# Nanobody changes against a bacterial zinc finger protein

The nanobody covered a surface of a bacterial zinc finger protein made of a helix and the strands and loops that follow it, where hydrophobic side chains lay among charged ones. All structures and binding effects here were computed, and none were measured.

Target sequence: MGSESMLKEMVCITCPIGCHLTIRQDGEEIEVSGNTCPRGKQYAIAEMTHPTRMLTTTVVIKNAIYHQIPVISSAPIPFDKIEETMKLLKEVVVTAPVHEKDIIVKDIFGLGIDMIASRSMKRVD

Starting nanobody: QVQLQESGGGLVQAGGSLRLSCAASGNIVIIYLMGWYRQAPGKEREFVAAITFRGITFYADSVKGRFTISRDNAKNTVYLQMNSLKPEDTAVYYCASTAGSYWGQGTQVTVSS

Modelled complex:
Amino acid sequence: MGSESMLKEMVCITCPIGCHLTIRQDGEEIEVSGNTCPRGKQYAIAEMTHPTRMLTTTVVIKNAIYHQIPVISSAPIPFDKIEETMKLLKEVVVTAPVHEKDIIVKDIFGLGIDMIASRSMKRVD
Amino acid sequence: QVQLQESGGGLVQAGGSLRLSCAASGNIVIIYLMGWYRQAPGKEREFVAAITFRGITFYADSVKGRFTISRDNAKNTVYLQMNSLKPEDTAVYYCASTAGSYWGQGTQVTVSS
Repeated sequence: MGSESMLKEMVCITCPIGCHLTIRQDGEEIEVSGNTCPRGKQYAIAEMTHPTRMLTTTVVIKNAIYHQIPVISSAPIPFDKIEETMKLLKEVVVTAPVHEKDIIVKDIFGLGIDMIASRSMKRVD
Repeated sequence: QVQLQESGGGLVQAGGSLRLSCAASGNIVIIYLMGWYRQAPGKEREFVAAITFRGITFYADSVKGRFTISRDNAKNTVYLQMNSLKPEDTAVYYCASTAGSYWGQGTQVTVSS
């Protein structure tokens, strides 16, 4: 039972039986039991593999020595939302001063995830 | 301070339309990102739509093809045209600005069947 050993339960929705599935994940290995048909195993694996990634990038900043400031997500963003997040962030402009951990975009797409400044930048002019 | 004021909510039958407005006032700096969120009773607040200063739009899957967000930068106003309304769209709709520092007080939309 390492820190990566996990036990999850779910109900298979691929057939009318509605099998009660037990999923044991040990590192990268996924074991599925309780399925009556092979589709139950495939269903459980698909549900367990919804990847997320921390996002680091830059946004435009005005009135600073540099034209861009680094930002980081407050939590890992679902992979299928990364492209939209990048598209949105290319449109965002902030004005110096900005302080490290300032919220640049709050609750992006309702995900409960903020984009925050990962460095401070002073105002110049 | 920037203040956001929503308007345009109301009661409408399913299949109907409403247009929401969000006007920004006060010490206005360019607002690069404006959006709409909604909250139904007993549910968590959810994203509806957003629009950037240059007019790039984003929509929740549940409203794509039915709702259209637009903005008038000269008036610092954002609009949400809601067509083909469903009872599931019933909620308080909130306007919000970049960084979520400014939120409106909300406008009620009720869709009867």

Residues are numbered sequentially along each chain, not by an antibody scheme. Initially, the nanobody's CDR1 touched target Leu88 and Val93, while CDR2 lay against target Lys87, Leu88, Glu91 and Phe109. Each mutant was built on and compared with the parent sequence, the best design up to that point.

## Y32M + L33F + F58L

This mutant was predicted to bind far more weakly. In the parent sequence, Tyr32 and Leu33 of CDR1 rested on target Val93 and Leu88 respectively, and Phe58 of CDR2 on target Lys87, Leu88 and Phe109. With all three reshaped, no reliable pose emerged, and no single change could be blamed.

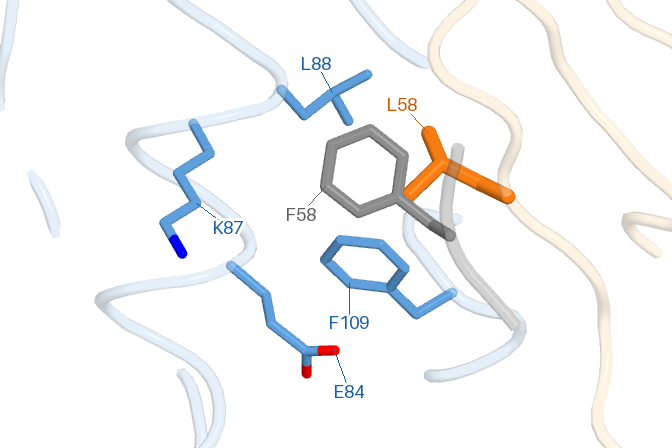
F58L beside target Glu84, Lys87, Leu88 and Phe109, with the old side chain gray, the new one orange and target residues blue. In every panel, a dashed line is a polar contact in that particular model; the text follows the consensus of the predictions, so the two can differ.

## Y32P

Proline was expected to hurt. Tyr32 had lain against target Val93, whereas Pro32 only grazed target Glu91 and Val93. Its small ring probably offered too little surface, and may also have constrained the loop.

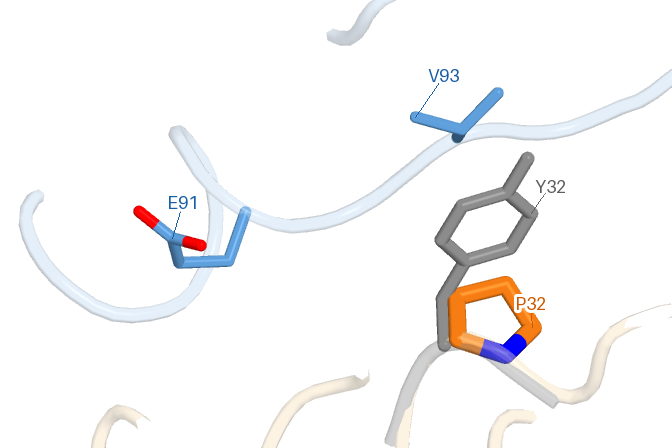
Y32P with target Glu91 and Val93.

## L33I

This change came out ahead in the prediction and entered the parent sequence. Ile33 kept leucine's contact with target Leu88 and also met Glu91 and Val92. Branching nearer the backbone apparently suited the end of the target's helix.

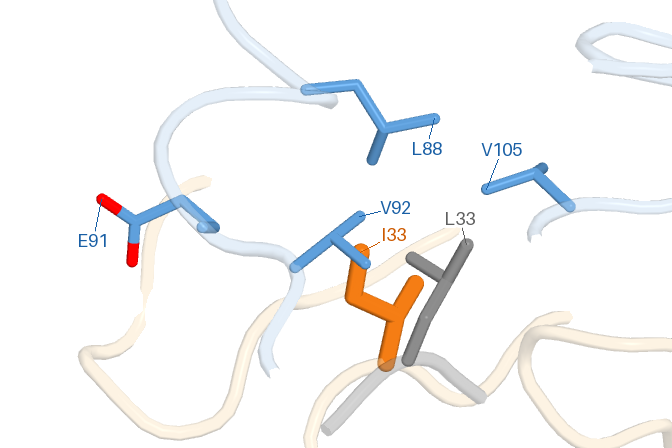
L33I with target Leu88, Glu91, Val92 and Val105.

## Y32F + R54K + T98M + G100R

The prediction put this mutant far behind. Lys54 in CDR2 still touched target Glu91 but lacked arginine's salt bridge, a plausible cost that was not isolated. Phe32 stayed on target Val93. In CDR3, Met98 kept the backbone hydrogen bond to target Lys106 and added contact with Val105, while Arg100 lost glycine's faint contact with that lysine.

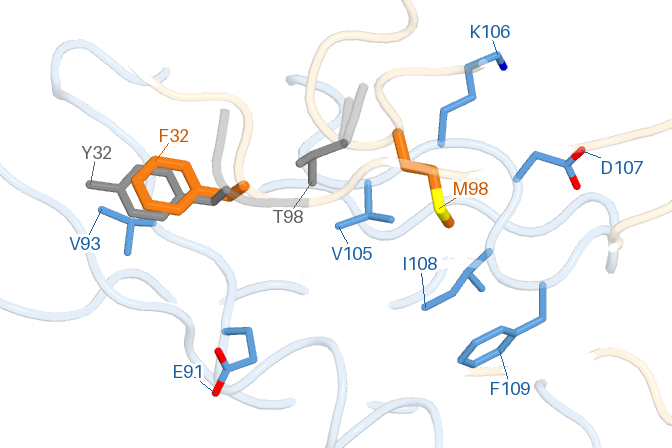
T98M and Y32F with target Glu91, Val93 and Val105 through Phe109.

## I33V + T98N + S101G

Together these changes were expected to help, and all were carried forward. Val33 retained only target Leu88 among isoleucine's partners. Thr98 had bonded backbone to backbone with target Lys106, whereas Asn98 hydrogen-bonded to the backbone of target Ile104. Nanobody position 101 made no lasting contact before or after. An amide suits an exposed strand edge, but its share of the gain was unknown.

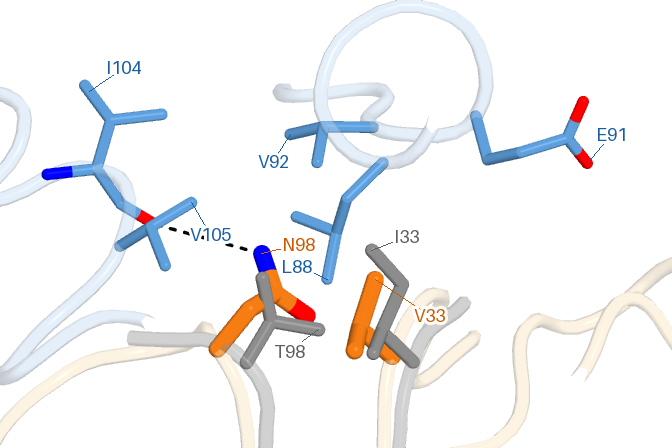
T98N and I33V with target Leu88, Glu91, Val92, Ile104 and Val105.

## I56D

Aspartate was predicted to weaken binding greatly. Ile56 in CDR2 had leaned on target Lys87 and Glu91, and the mutant could not be placed with confidence. A carboxylate here probably both removed nonpolar contact and repelled the target's glutamate.

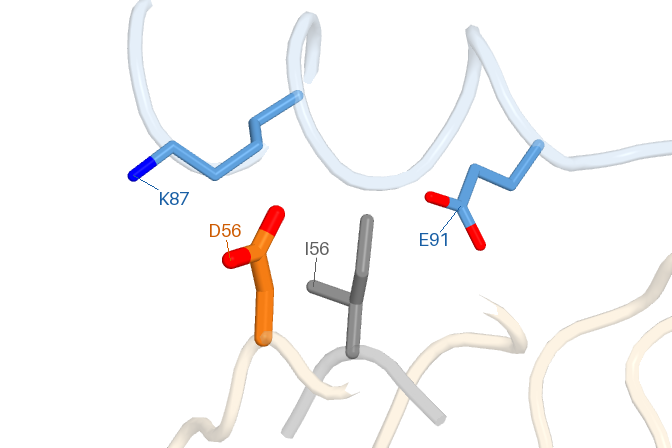
I56D with target Lys87 and Glu91.

## Y32I + T52V + G100Y + G101R

This combination came out far behind in the prediction, without a dependable pose. It removed Tyr32's ring from target Val93 and the hydroxyl of CDR2's Thr52, which had hydrogen-bonded to target Glu91. It also replaced two CDR3 glycines, barely involved with the target, with bulky residues. These effects could not be separated.

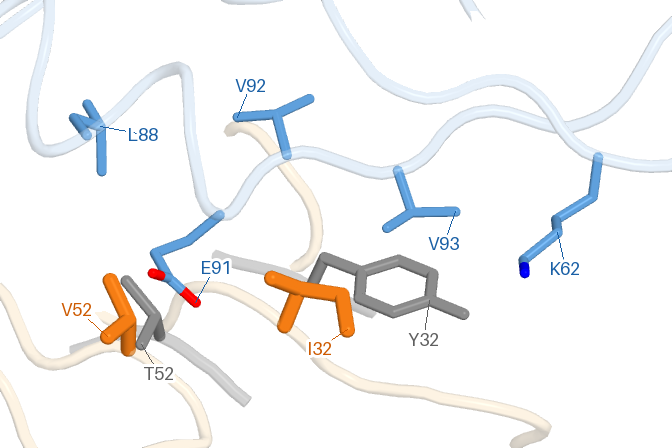
Y32I and T52V with target Lys62, Leu88, Glu91, Val92 and Val93.

## Y32Q

Weaker binding was predicted for glutamine. Gln32 lay against target Val93 just as tyrosine had, so the contacts did not explain the loss. A broad ring may cover valine better than a flexible amide does.

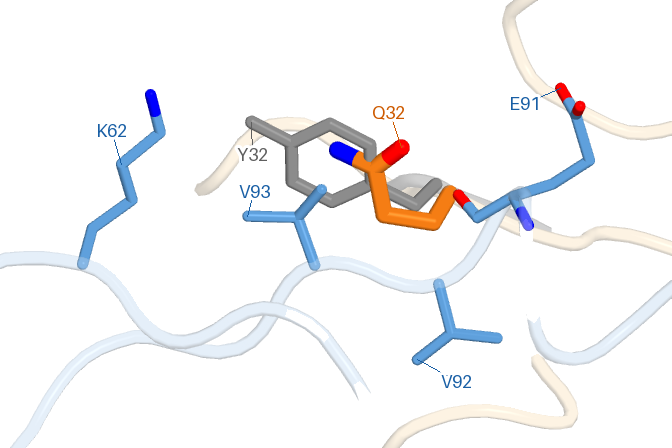
Y32Q with target Lys62, Glu91, Val92 and Val93.

## Y32N

Asparagine was expected to hurt as well. Asn32 traded tyrosine's packing on target Val93 for a hydrogen bond to that residue's backbone, and nanobody Phe58 gained contact with target Glu84. Apparently these did not make up for the ring.

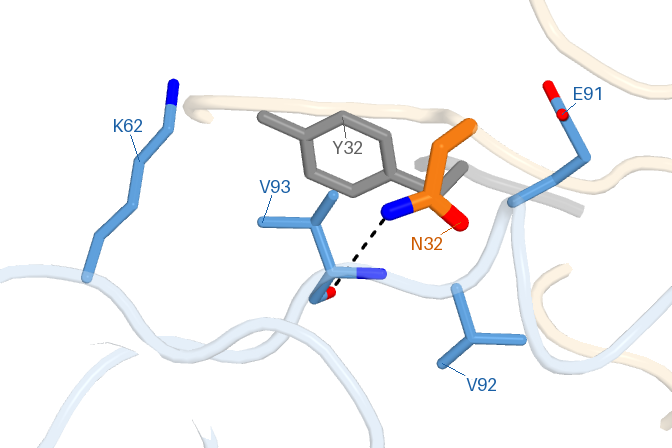
Y32N with target Lys62, Glu91, Val92 and Val93.

## T52V

The valine mutant fell behind in the prediction. Val52 still touched target Glu91 but could not form threonine's hydrogen bond. Since the two side chains are similar in shape, the hydroxyl probably mattered. A new salt bridge from framework Arg45 to target Asp107 did not compensate.

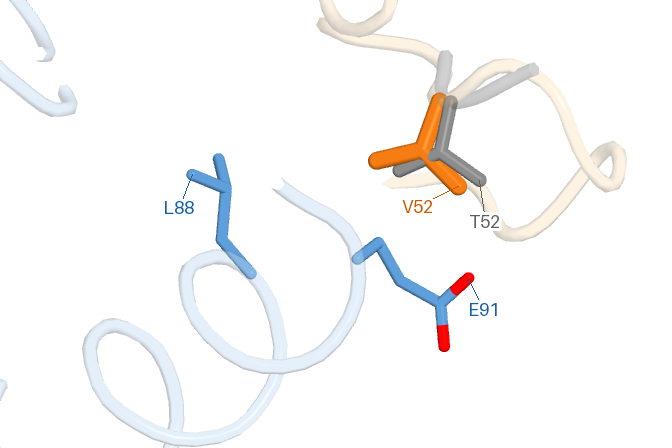
T52V with target Leu88 and Glu91.

## Y32G + I56V + F58L + A99V

Much weaker binding was predicted, and the pose was uncertain. Three changes shrank side chains that had covered the target: Tyr32 on Val93, Ile56 on Lys87 and Glu91, and Phe58 on Lys87, Leu88 and Phe109. Ala99 in CDR3 had only brushed target Ile103. The combined loss of surface was a likely cause.

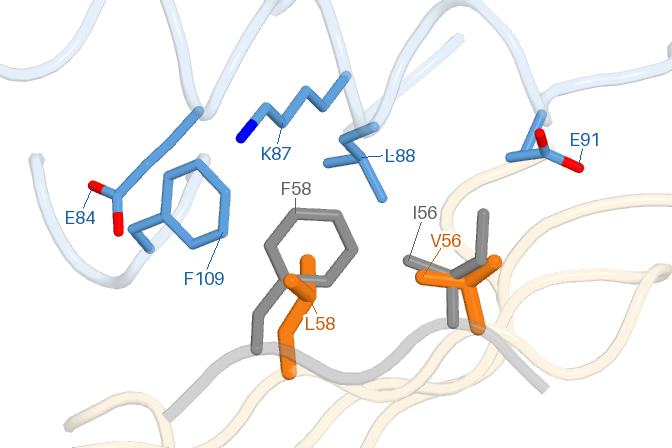
F58L and I56V with target Glu84, Lys87, Leu88, Glu91 and Phe109.

## V33T + R54Y + F58E + G100R

These changes were expected to hurt severely, and no trustworthy pose was found. Polar groups replaced Val33 and Phe58, both previously against target Leu88, and the charge that Arg54 had paired with target Glu91 was gone. Arg100 also introduced positive charge near target Lys106. Any of these could have contributed.

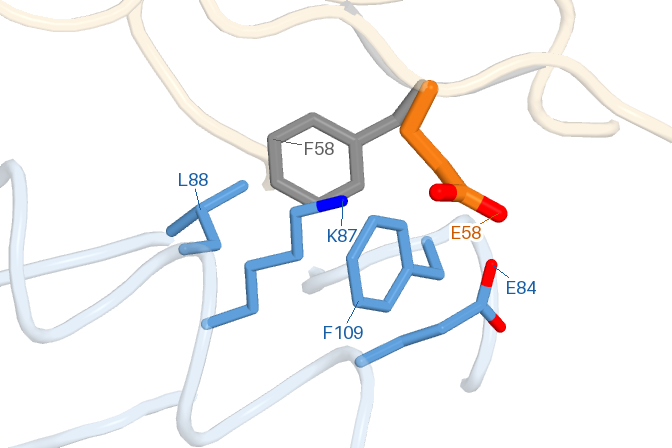
F58E, laid onto the parent sequence's pose, with target Glu84, Lys87, Leu88 and Phe109.

## Y32K + I56E + F58E + N98M

Here too the prediction fell far behind, leaving the pose unresolved. Charges replaced Tyr32, Ile56 and Phe58, which had packed against target Val93, the helix and Phe109, while Met98 lacked the amide of Asn98, which had bonded to target Ile104. Burying so much charge would probably be costly.

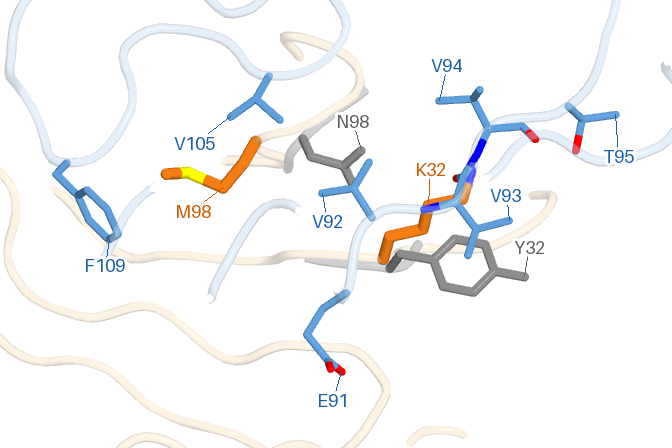
N98M and Y32K, laid onto the parent sequence's pose, with target Glu91 through Thr95, Val105 and Phe109.

## V29D + I56V + A99G + G100A

This mutant was predicted to bind more tightly and became the parent sequence. Ala100 packed against target Lys106, which glycine had only grazed, and bonded to it backbone to backbone. Gly99 brushed target Val105 and Lys106 instead of Ile103. Val56 kept isoleucine's partners, and CDR1 position 29 still made no steady contact.

Though unchanged, nanobody Tyr32 moved from target Val93 onto Val92 and Val94 and hydrogen-bonded to the backbone of Ile104. A reseated CDR3 may have allowed this, but no change was tested alone.

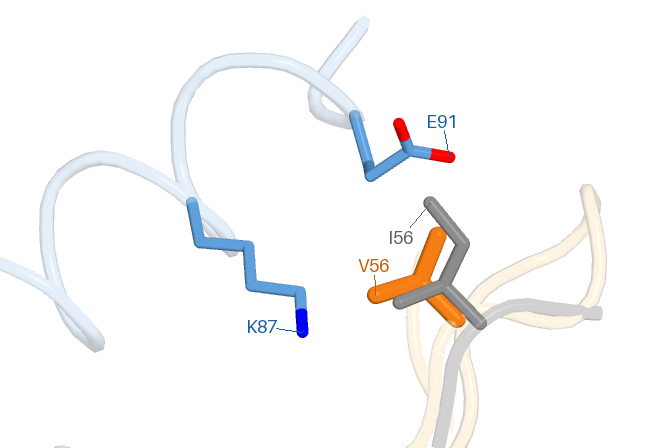
I56V with target Lys87 and Glu91.

## Y32F + T57V + N98D + G99R

The set was expected to hurt substantially. Phe32, lacking a hydroxyl, lost the bond to target Ile104 and returned to Val93. Asn98 had by now been bonding backbone to backbone with target Lys106; Asp98 only skimmed target Val92 and Ile104, and nanobody Ala100 lost its own bond to that lysine. Arg99 grazed target Val93, and Val57 in CDR2 gave up a faint contact with target Lys87. The strand pairing seemed to have come apart.

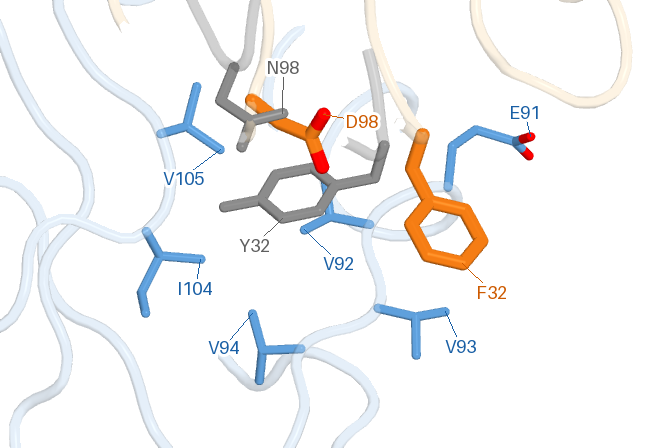
Y32F and N98D with target Glu91 through Val94, Ile104 and Val105.

## Y32I + T52I + N98S

Binding was predicted to be far weaker, with no credible pose. All three original residues had made hydrogen bonds to the target: Tyr32 to Ile104, Thr52 to Glu91 and Asn98, through its backbone, to Lys106. Isoleucine has no hydroxyl, which plausibly cost the first two.

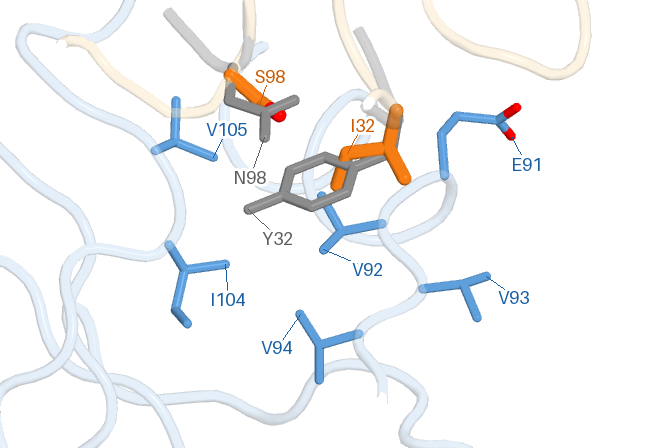
Y32I and N98S, laid onto the parent sequence's pose, with target Glu91 through Val94, Ile104 and Val105.

## I30S

The prediction was essentially unchanged, and the parent sequence was kept. Neither Ile30 nor Ser30 in CDR1 touched the target consistently, which fitted the lack of effect.

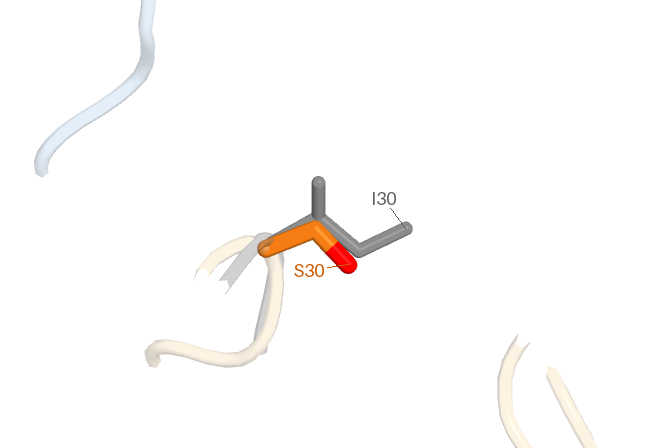
I30S, with no target residue close enough to draw.

## The best design

The best design carried V29D + L33V + I56V + T98N + A99G + G100A + S101G. It came out far ahead of the start in the prediction, with a confidently modelled interface.

Final nanobody: QVQLQESGGGLVQAGGSLRLSCAASGNIDIIYVMGWYRQAPGKEREFVAAITFRGVTFYADSVKGRFTISRDNAKNTVYLQMNSLKPEDTAVYYCASNGAGYWGQGTQVTVSS

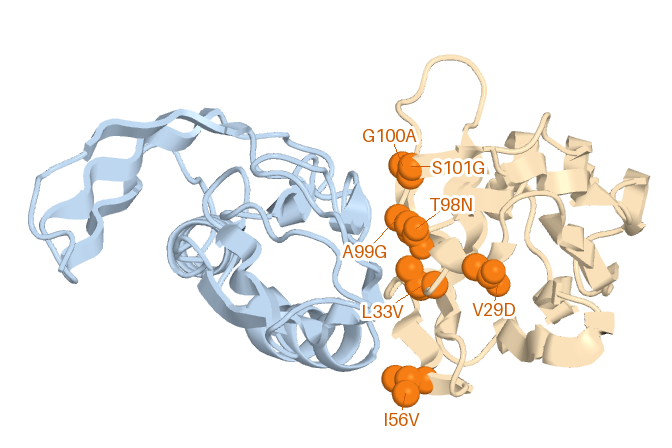
The final complex, with the target pale blue, the nanobody pale orange and side chains differing from the start as orange spheres.

## What the predictions favored

Along the target's helix, the predictions favored nonpolar cover: a beta-branched residue at nanobody position 33 against Leu88, and isoleucine or valine at 56 against Lys87 and Glu91. Target Glu91 was also met by the nanobody's Thr52 hydroxyl and Arg54 charge. Nanobody Phe58 spanned the helix and target Phe109, supported by framework Phe47, while framework Tyr37 bonded to the backbone of target Asp107. Arg54 and Phe58 were only changed alongside other residues, so their importance was less certain.

At the strands, the predictions favored nanobody Tyr32, packed on target Val92, Val94 and Ile104 and bonded to the last. They also favored a compact CDR3, with Asn98 and Ala100 pairing with the backbone of target Lys106.

The clearest things to avoid in the nanobody were an acid at 56, loss of the hydroxyl at 52, and proline or an amide at 32. Bulky residues at 99 to 101 appeared only in combinations predicted to bind far more weakly.